User: How can a small helical protein grip a surface where oily methionines and aromatic rings lie among amides and charged groups? It has to cover the former without leaving the latter short of partners. The target is the probable Fe(2+)-trafficking protein of Vibrio cholerae serotype O1, and the design is a 67-residue minibinder.

Target: MARTVFCTRLQKEADGLDFQLYPGELGKRIFDNICKEAWAQWQTKQTMLINEKKLNMMDPEHRKLLEQEMVNFLFEGKEVHIEGYTPPAK

Starting binder: SKEDKANYRRNKRRLEPLIKKYFNKKERKKAYKLFRIARKEGFRYMPMLALEIEIMIKRAKKRLASQ

Folding the sequences together gives this model.
């Protein structure tokens, strides 16, 4: 019934997401490697980032920034080669 | 895609009652703008925008609890 994944963020087996939330290869990598608990932790981090950086979700550049921060948070310490994601290189 | 649209509808059905219950007018306006962005952008950002709304709900609950 419930699927489990080895969550690379938490380094343990845990309940995986019910479906692929993000599109494309980034979304597939999240679906395969990130558990519900880690995703919830990202939700908390997103709030902190929005408040700290005064982000406006109406701004597409701010959505891109949050996407970059999501990848950094979820896959910390791992190189990410996903089409459509570019590490901060301003 | 069908999954992205289904995700949009699921989030809207889940969040709208909470928005009506906890949000003031300013918060409601922002939430509905976020839903419009999801529709205009092909639902791609709905998961991210839903998380933003959930965070706003937690804030609104805390505000009301301190009353």
């Amino acid at each position: 019934m419930a699927r489990t994944v080895f969550c690379t963020r938490l380094q343990k087996e845990a309940d995986g997401l019910d479906f692929q939330l993000y599109p494309g290869e980034l979304g597939k990598r999240i679906f395969d490697n990130i558990c519900k608990e880690a995703w919830a932790q990202w939700q908390t981090k997103q709030t902190m980032l929005i408040n700290e950086k005064k982000l406006n979700m109406m701004d597409p550049e701010h959505r891109k920034l949050l996407e970059q921060e999501m990848v950094n948070f979820l896959f910390e310490g791992k190189e990410v080669h996903i089409e459509g994601y570019t590490p901060p290189a301003k | 895609s069908k999954e992205d649209k289904a995700n949009y509808r699921r989030n809207k059905r889940r969040l709208e009652p909470l928005i009506k219950k906890y949000f003031n007018k300013k918060e409601r306006k922002k939430a509905y703008k976020l839903f419009r962005i999801a529709r205009k952008e092909g639902f791609r950002y709905m998961p991210m925008l839903a998380l933003e709304i959930e965070i706003m709900i937690k804030r609104a609950k805390k505000r009301l609890a301190s009353q």

Reply: Every structure and every effect on binding here is a computed prediction, not a measurement. All edits are in the binder, and each mutant is compared with the parent sequence, the best design up to that point.

User: Is it true that D4H+K33L+L49E+R59K would leave binding unaffected?

Reply: No, binding is predicted to drop. The edits touch all three helices and change the charge at three positions. Neither the starting binder nor this mutant docks reliably, so contacts cannot explain the drop.

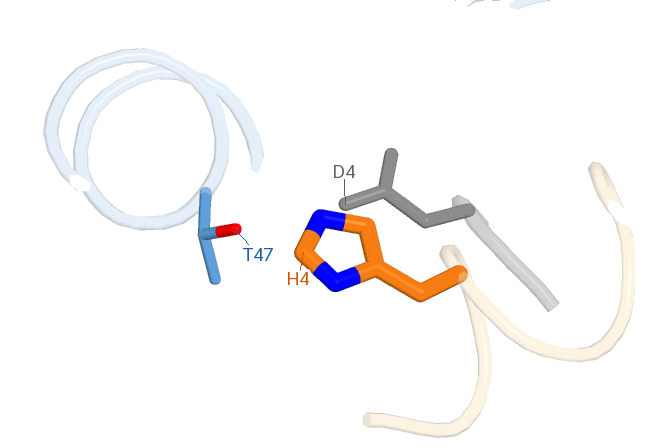
D4H near target T47, with the old binder laid onto the new pose, the old side chain in gray, the new one in orange and target residues in blue. Throughout, dashed lines are the polar contacts of just the one model drawn; the text goes by what most predictions agree on, which may be fewer bonds.

User: Say whether L51V+E52P hurts or helps.

Reply: Neither; predicted binding is about the same, and the parent sequence stays. Valine and especially proline are generally poor helix formers, but with no settled binding position before or after, there may be little for these helix 3 edits to spoil.

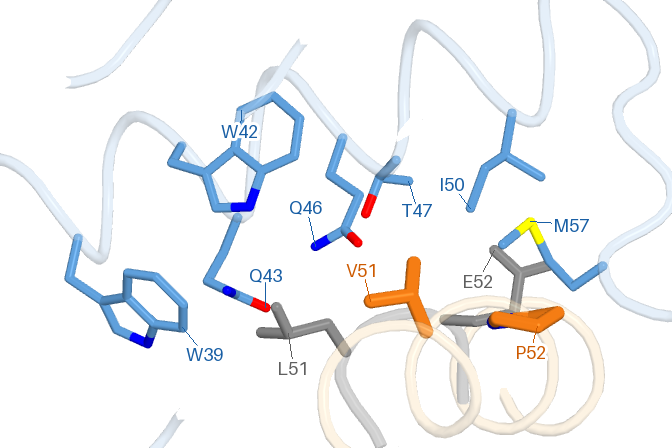
L51V+E52P with target W39, W42, Q43, Q46, T47, I50 and M57.

User: Could you say whether R10Y+E52I is a favourable change?

Reply: No, it is modelled as unfavourable. Charged residues in helices 1 and 3 become more hydrophobic, yet the binder still finds no definite place on the target.

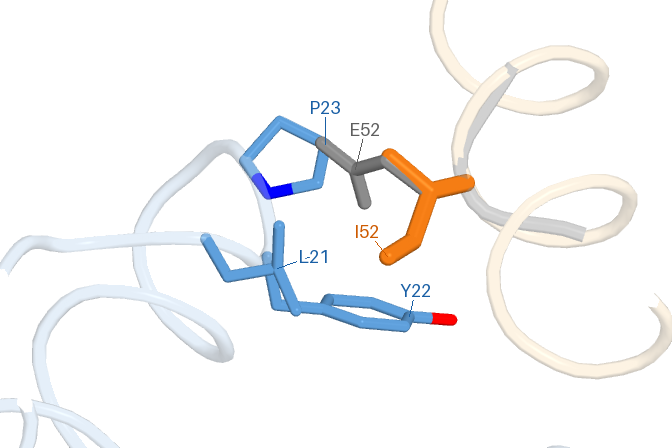
E52I near target L21, Y22 and P23, with the old binder laid onto the new pose.

User: State whether L34F+I37Y is favourable or unfavourable.

Reply: Unfavourable, by prediction. Two aliphatic side chains in helix 2 become larger rings. The docking remains too uncertain to identify a cause.

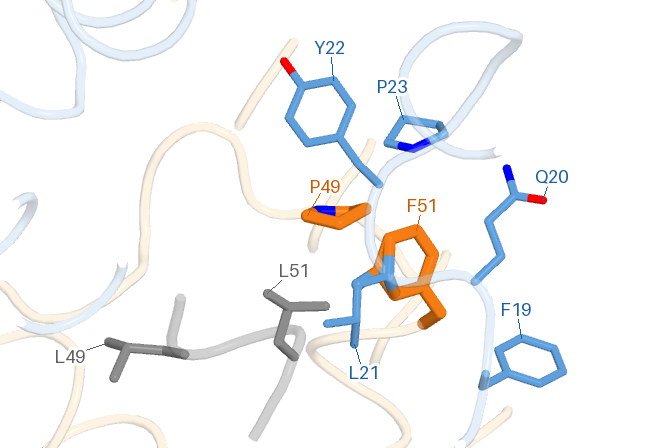
L49P+L51F near target F19, Q20, L21, Y22 and P23, with the old binder laid onto the new pose.

User: Does L49P+L51F leave binding intact?

Reply: No, it is expected to impair binding. Proline may distort helix 3 while phenylalanine adds bulk nearby, but again there are no dependable contacts to compare. The starting binder remains the parent sequence.

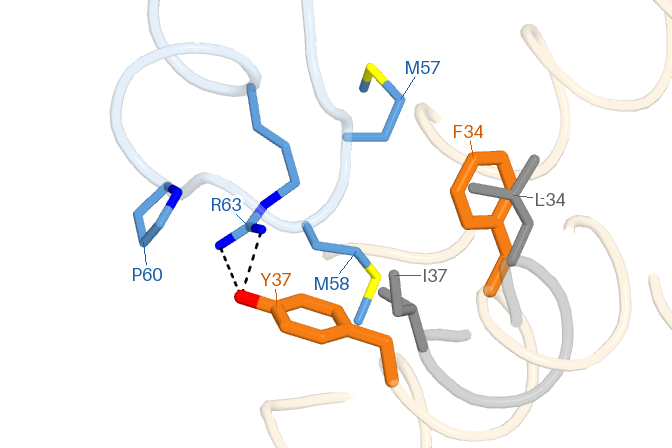
L34F+I37Y with target M57, M58, P60 and R63.

User: Is it true that E3M would leave binding unaffected?

Reply: No, predicted binding rises greatly. The binder now takes a well-defined position, with M3 in helix 1 resting against target Q20. Replacing a carboxylate with a flexible nonpolar chain may make it easier to approach that target loop, though one contact hardly explains so large a gain. E3M is carried forward.

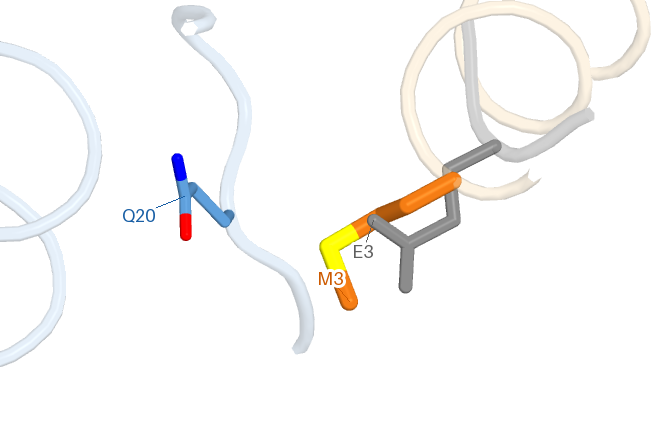
E3M beside target Q20.

User: Say whether R59N hurts or helps.

Reply: It hurts predicted binding badly. In the parent sequence, R59 in helix 3 hydrogen-bonds to target N51, whereas the mutant has no reliable docking. Asparagine is shorter, uncharged and less suited to a helix, and any of these may matter more than that particular bond.

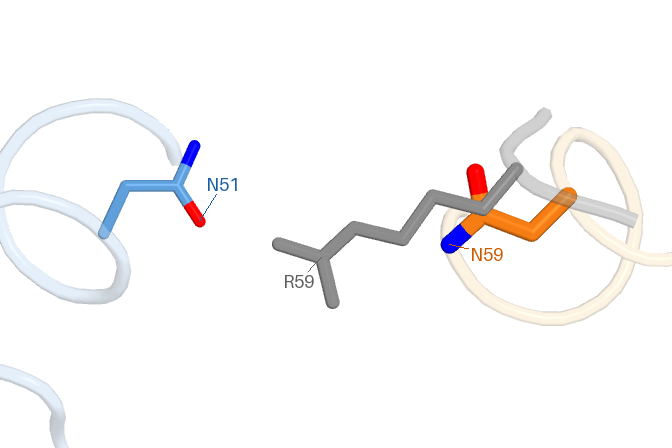
R59N beside target N51.

User: Is L18K+N24S+M48I+L51S a favourable change?

Reply: No, it is computed to be strongly unfavourable. Binder positions 18, in helix 1, and 24, in a loop, make no lasting target contact before or after. In helix 3, M48 lies against target Y22, Q46, L66, E67 and M70; isoleucine gives up Q46 and M70 and picks up M57. Binder L51 leans on target Q43 and Q46, and serine hydrogen-bonds to both. Meanwhile binder R44 loses target Y22, and binder P47 loses target L21 and W39. The new bonds apparently fail to repay the lost packing.

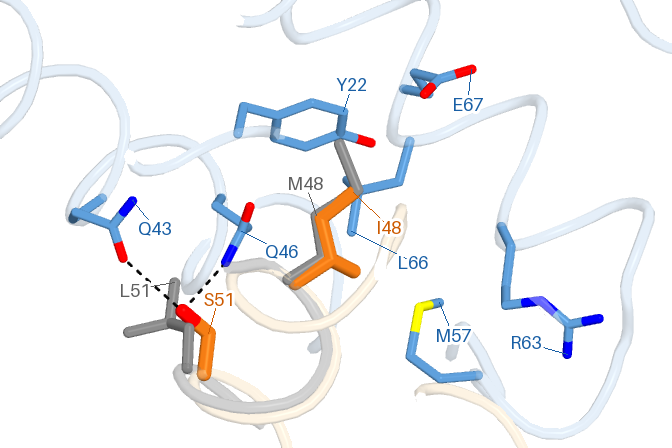
M48I+L51S with target Y22, Q43, Q46, M57, R63, L66 and E67.

User: State whether M48I+L51S alone is favourable or unfavourable.

Reply: Strongly unfavourable in the prediction, and the binder no longer settles into place. This pair is thus enough to do harm without the other two edits. Branched isoleucine may fit less well than flexible methionine, or serine may be too small, but their effects are not separated.

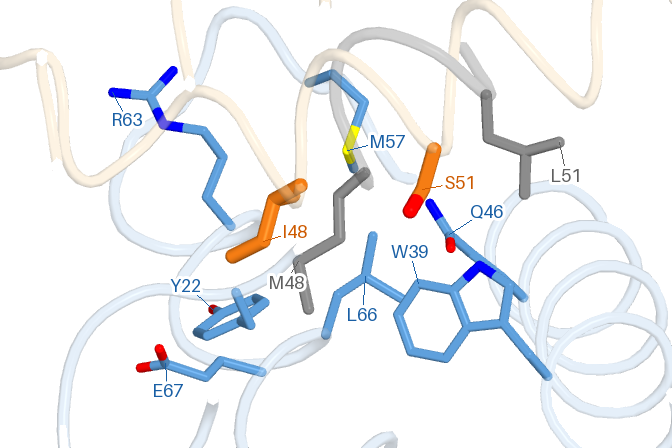
M48I+L51S with target Y22, W39, Q46, M57, R63, L66 and E67.

User: Does L34T+I55Y leave binding intact?

Reply: No, it severely impairs modelled binding. Binder L34 in helix 2 covers target M57 and M58, and binder I55 in helix 3 meets target T47 and I50. The mutant's placement is uncertain. Threonine offers the methionines less nonpolar surface, and tyrosine may crowd the target helix; either could be responsible.

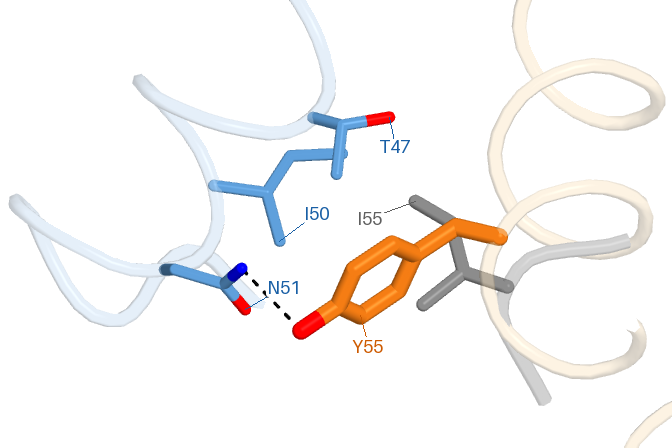
I55Y with target T47, I50 and N51.

User: Is it true that G42D+Y45L would leave binding unaffected?

Reply: No, binding is predicted to drop sharply. Binder G42, in a loop, only grazes target P23, while Y45 in helix 3 lies along target R63 and E67. The mutant lacks a dependable binding mode. Losing the broad ring could be the cause, as could putting a negative charge in the loop.

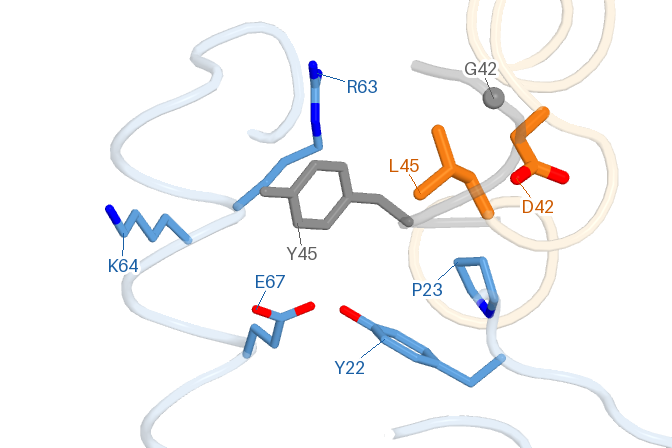
G42D+Y45L with target Y22, P23, R63, K64 and E67.

User: Say whether P47H+L51D hurts or helps.

Reply: It helps, according to the prediction. In helix 3, P47 touches target L21, Y22 and W39; histidine keeps Y22 and W39, reaches M70 and hydrogen-bonds to Q46. Where binder L51 simply rests on target Q43 and Q46, aspartate hydrogen-bonds to Q46 and to both the side chain and backbone of T47, and also contacts I50.

Elsewhere, binder K30 gains a hydrogen bond to target N56, and binder M48 trades target Y22, Q46 and M70 for M57. The new side chains plausibly suit the amide and hydroxyl groups on this target helix, though neither earns the credit alone. Both join E3M in the parent sequence.

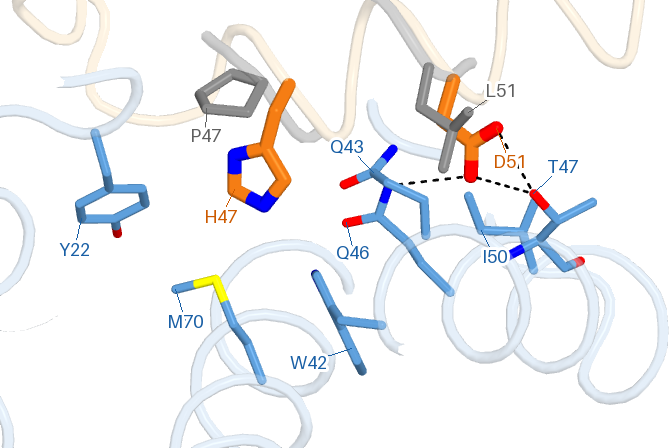
P47H+L51D with target Y22, W42, Q43, Q46, T47, I50 and M70.

User: Could you say whether A6K+K33R+G42S+R59K is a favourable change?

Reply: Yes, it is predicted to be favourable. Binder position 6 in helix 1 has no persistent contact either way, and position 33 in helix 2 stays against target M58. G42S gives up the faint touch on target P23, and R59K loses the hydrogen bond to target N51, so that bond appears dispensable. Binder R44 gains contact with target P23, while binder N7 loses its bond to the backbone of target L21.

These contacts do not readily explain the gain; added positive charge is one possibility. All four edits are carried forward.

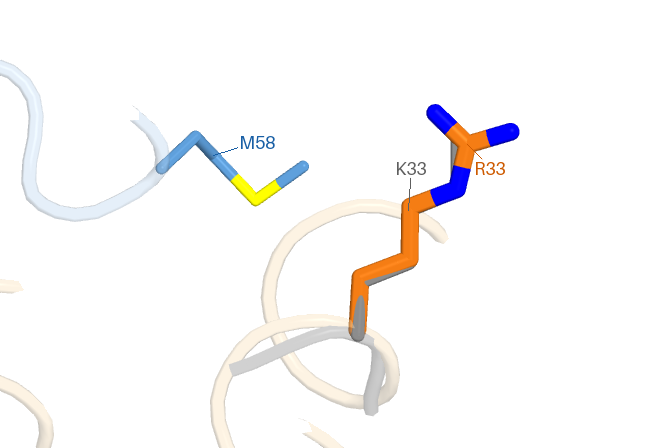
K33R beside target M58.

User: State whether L34I+E41W+Y45Q+D51Q is favourable or unfavourable.

Reply: Very unfavourable, as modelled. In the parent sequence, L34 covers target M57 and M58, E41 in helix 2 forms a salt bridge with target R63, Y45 lies against that same arginine, and D51 bonds to target Q46 and T47. The mutant alters all of these, removing two carboxylates, and cannot be placed with confidence. No single edit can be blamed.

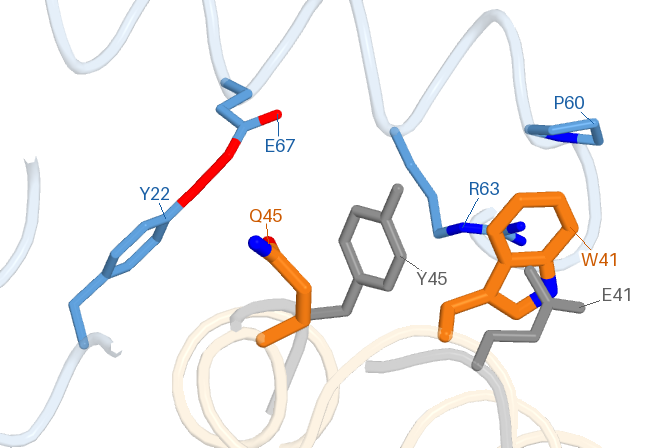
E41W+Y45Q near target Y22, P60, R63 and E67, with the mutant laid onto the earlier design's pose.

User: Does D4K+E52W leave binding intact?

Reply: No, it impairs predicted binding. Binder position 4 in helix 1 touches target P23 with either charge. In helix 3, E52 rests against target M57 and hydrogen-bonds to its backbone; tryptophan contacts N56 and M57 without that bond. Binder K6 gains target F19, but binder K30 loses its bond to target N56, and binder I37 loses target R63. The bulky ring may unsettle the polar contacts with the methionine-bearing loop.

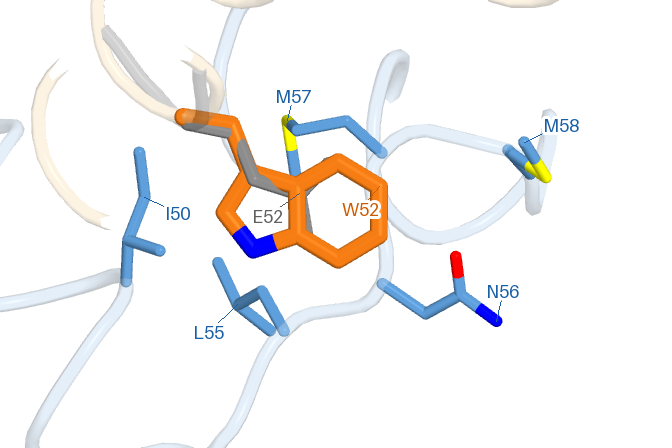
E52W with target I50, L55, N56, M57 and M58.

User: Is it true that L18K+L34F+H47P+E52Y would leave binding unaffected?

Reply: No, binding is expected to drop. Binder position 18 stays out of the interface, and F34 meets the same target methionines as L34. Restoring proline at 47 exchanges target W39 for Y22 and P23. Binder Y52 touches target I50 and M57 but lacks the glutamate's backbone bond.

Binder M3 and N7 also lose target F19, and binder K30 loses its bond to target N56. New hydrogen bonds from binder N7 and D51 to the target's L21 backbone and Q43, respectively, and contact between binder M48 and target E67, do not appear to compensate. Both mutants with a ring at 52 lose the same bonds to target N56 and M57, which is suggestive, although neither isolates that edit.

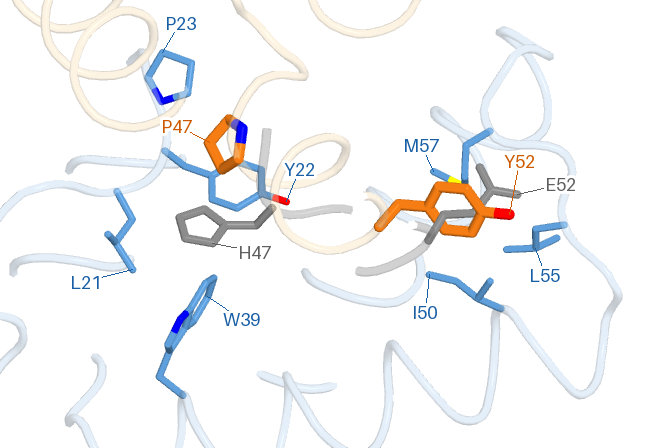
H47P+E52Y with target L21, Y22, P23, W39, I50, L55 and M57.

User: Say whether N7F+K30N+I37D+L49N hurts or helps.

Reply: It hurts computed binding greatly. In the parent sequence, N7 in helix 1 touches target F19. In helix 2, K30 bonds to target N56 and touches M58, and I37 lies against target M58 and R63. L49 in helix 3 covers target M57. The mutant has no trustworthy docking. Short polar side chains probably make a poor cover for the methionines, though the new ring at 7 may contribute too.

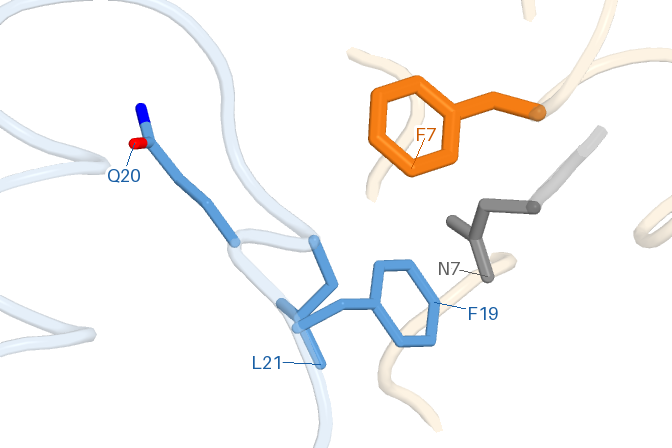
N7F near target F19, Q20 and L21, with the mutant laid onto the earlier design's pose.

User: Which design comes out best?

Reply: The one carrying E3M+A6K+K33R+G42S+P47H+L51D+R59K. It is predicted to bind far better than the start, with a confidently modelled interface.

Final binder: SKMDKKNYRRNKRRLEPLIKKYFNKKERKKAYRLFRIARKESFRYMHMLADEIEIMIKKAKKRLASQ

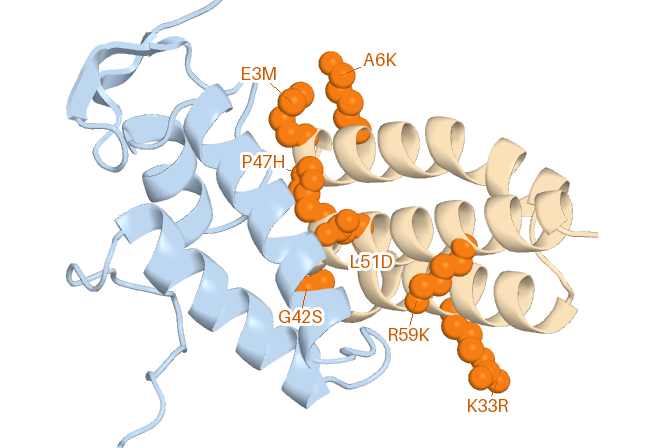
The whole final complex, with the target in pale blue, the binder in pale orange and side chains that differ from the start as orange spheres.

User: What does this target want from a binder?

Reply: The predictions favour nonpolar cover for target M57 and M58, supplied by binder L34, I37, M48 and L49 and the long chains of K30 and R33. Polar partners border that patch: binder K30 for target N56, binder E52 for the backbone of target M57, and binder E41 and R44 for salt bridges with target R63 and E67. The ring of binder Y45 also lies on target R63.

Along the target helix spanning W39 to I50, they favour histidine at binder 47 together with a short hydrogen-bond acceptor, aspartate, at 51, and aliphatic I55 beside them. At binder position 3 they favour methionine over glutamate, the only gain traced to a single edit; it ends up against target F19 alongside binder N7 and R10. Binder position 59 appears to suit a long, positive side chain.

They argue against asparagine at 59 and the M48I+L51S pair. Less certainly, because those edits come in groups, they also argue against rings at binder 52 or 55, removing the ring at 45, and short polar side chains facing the target's methionines.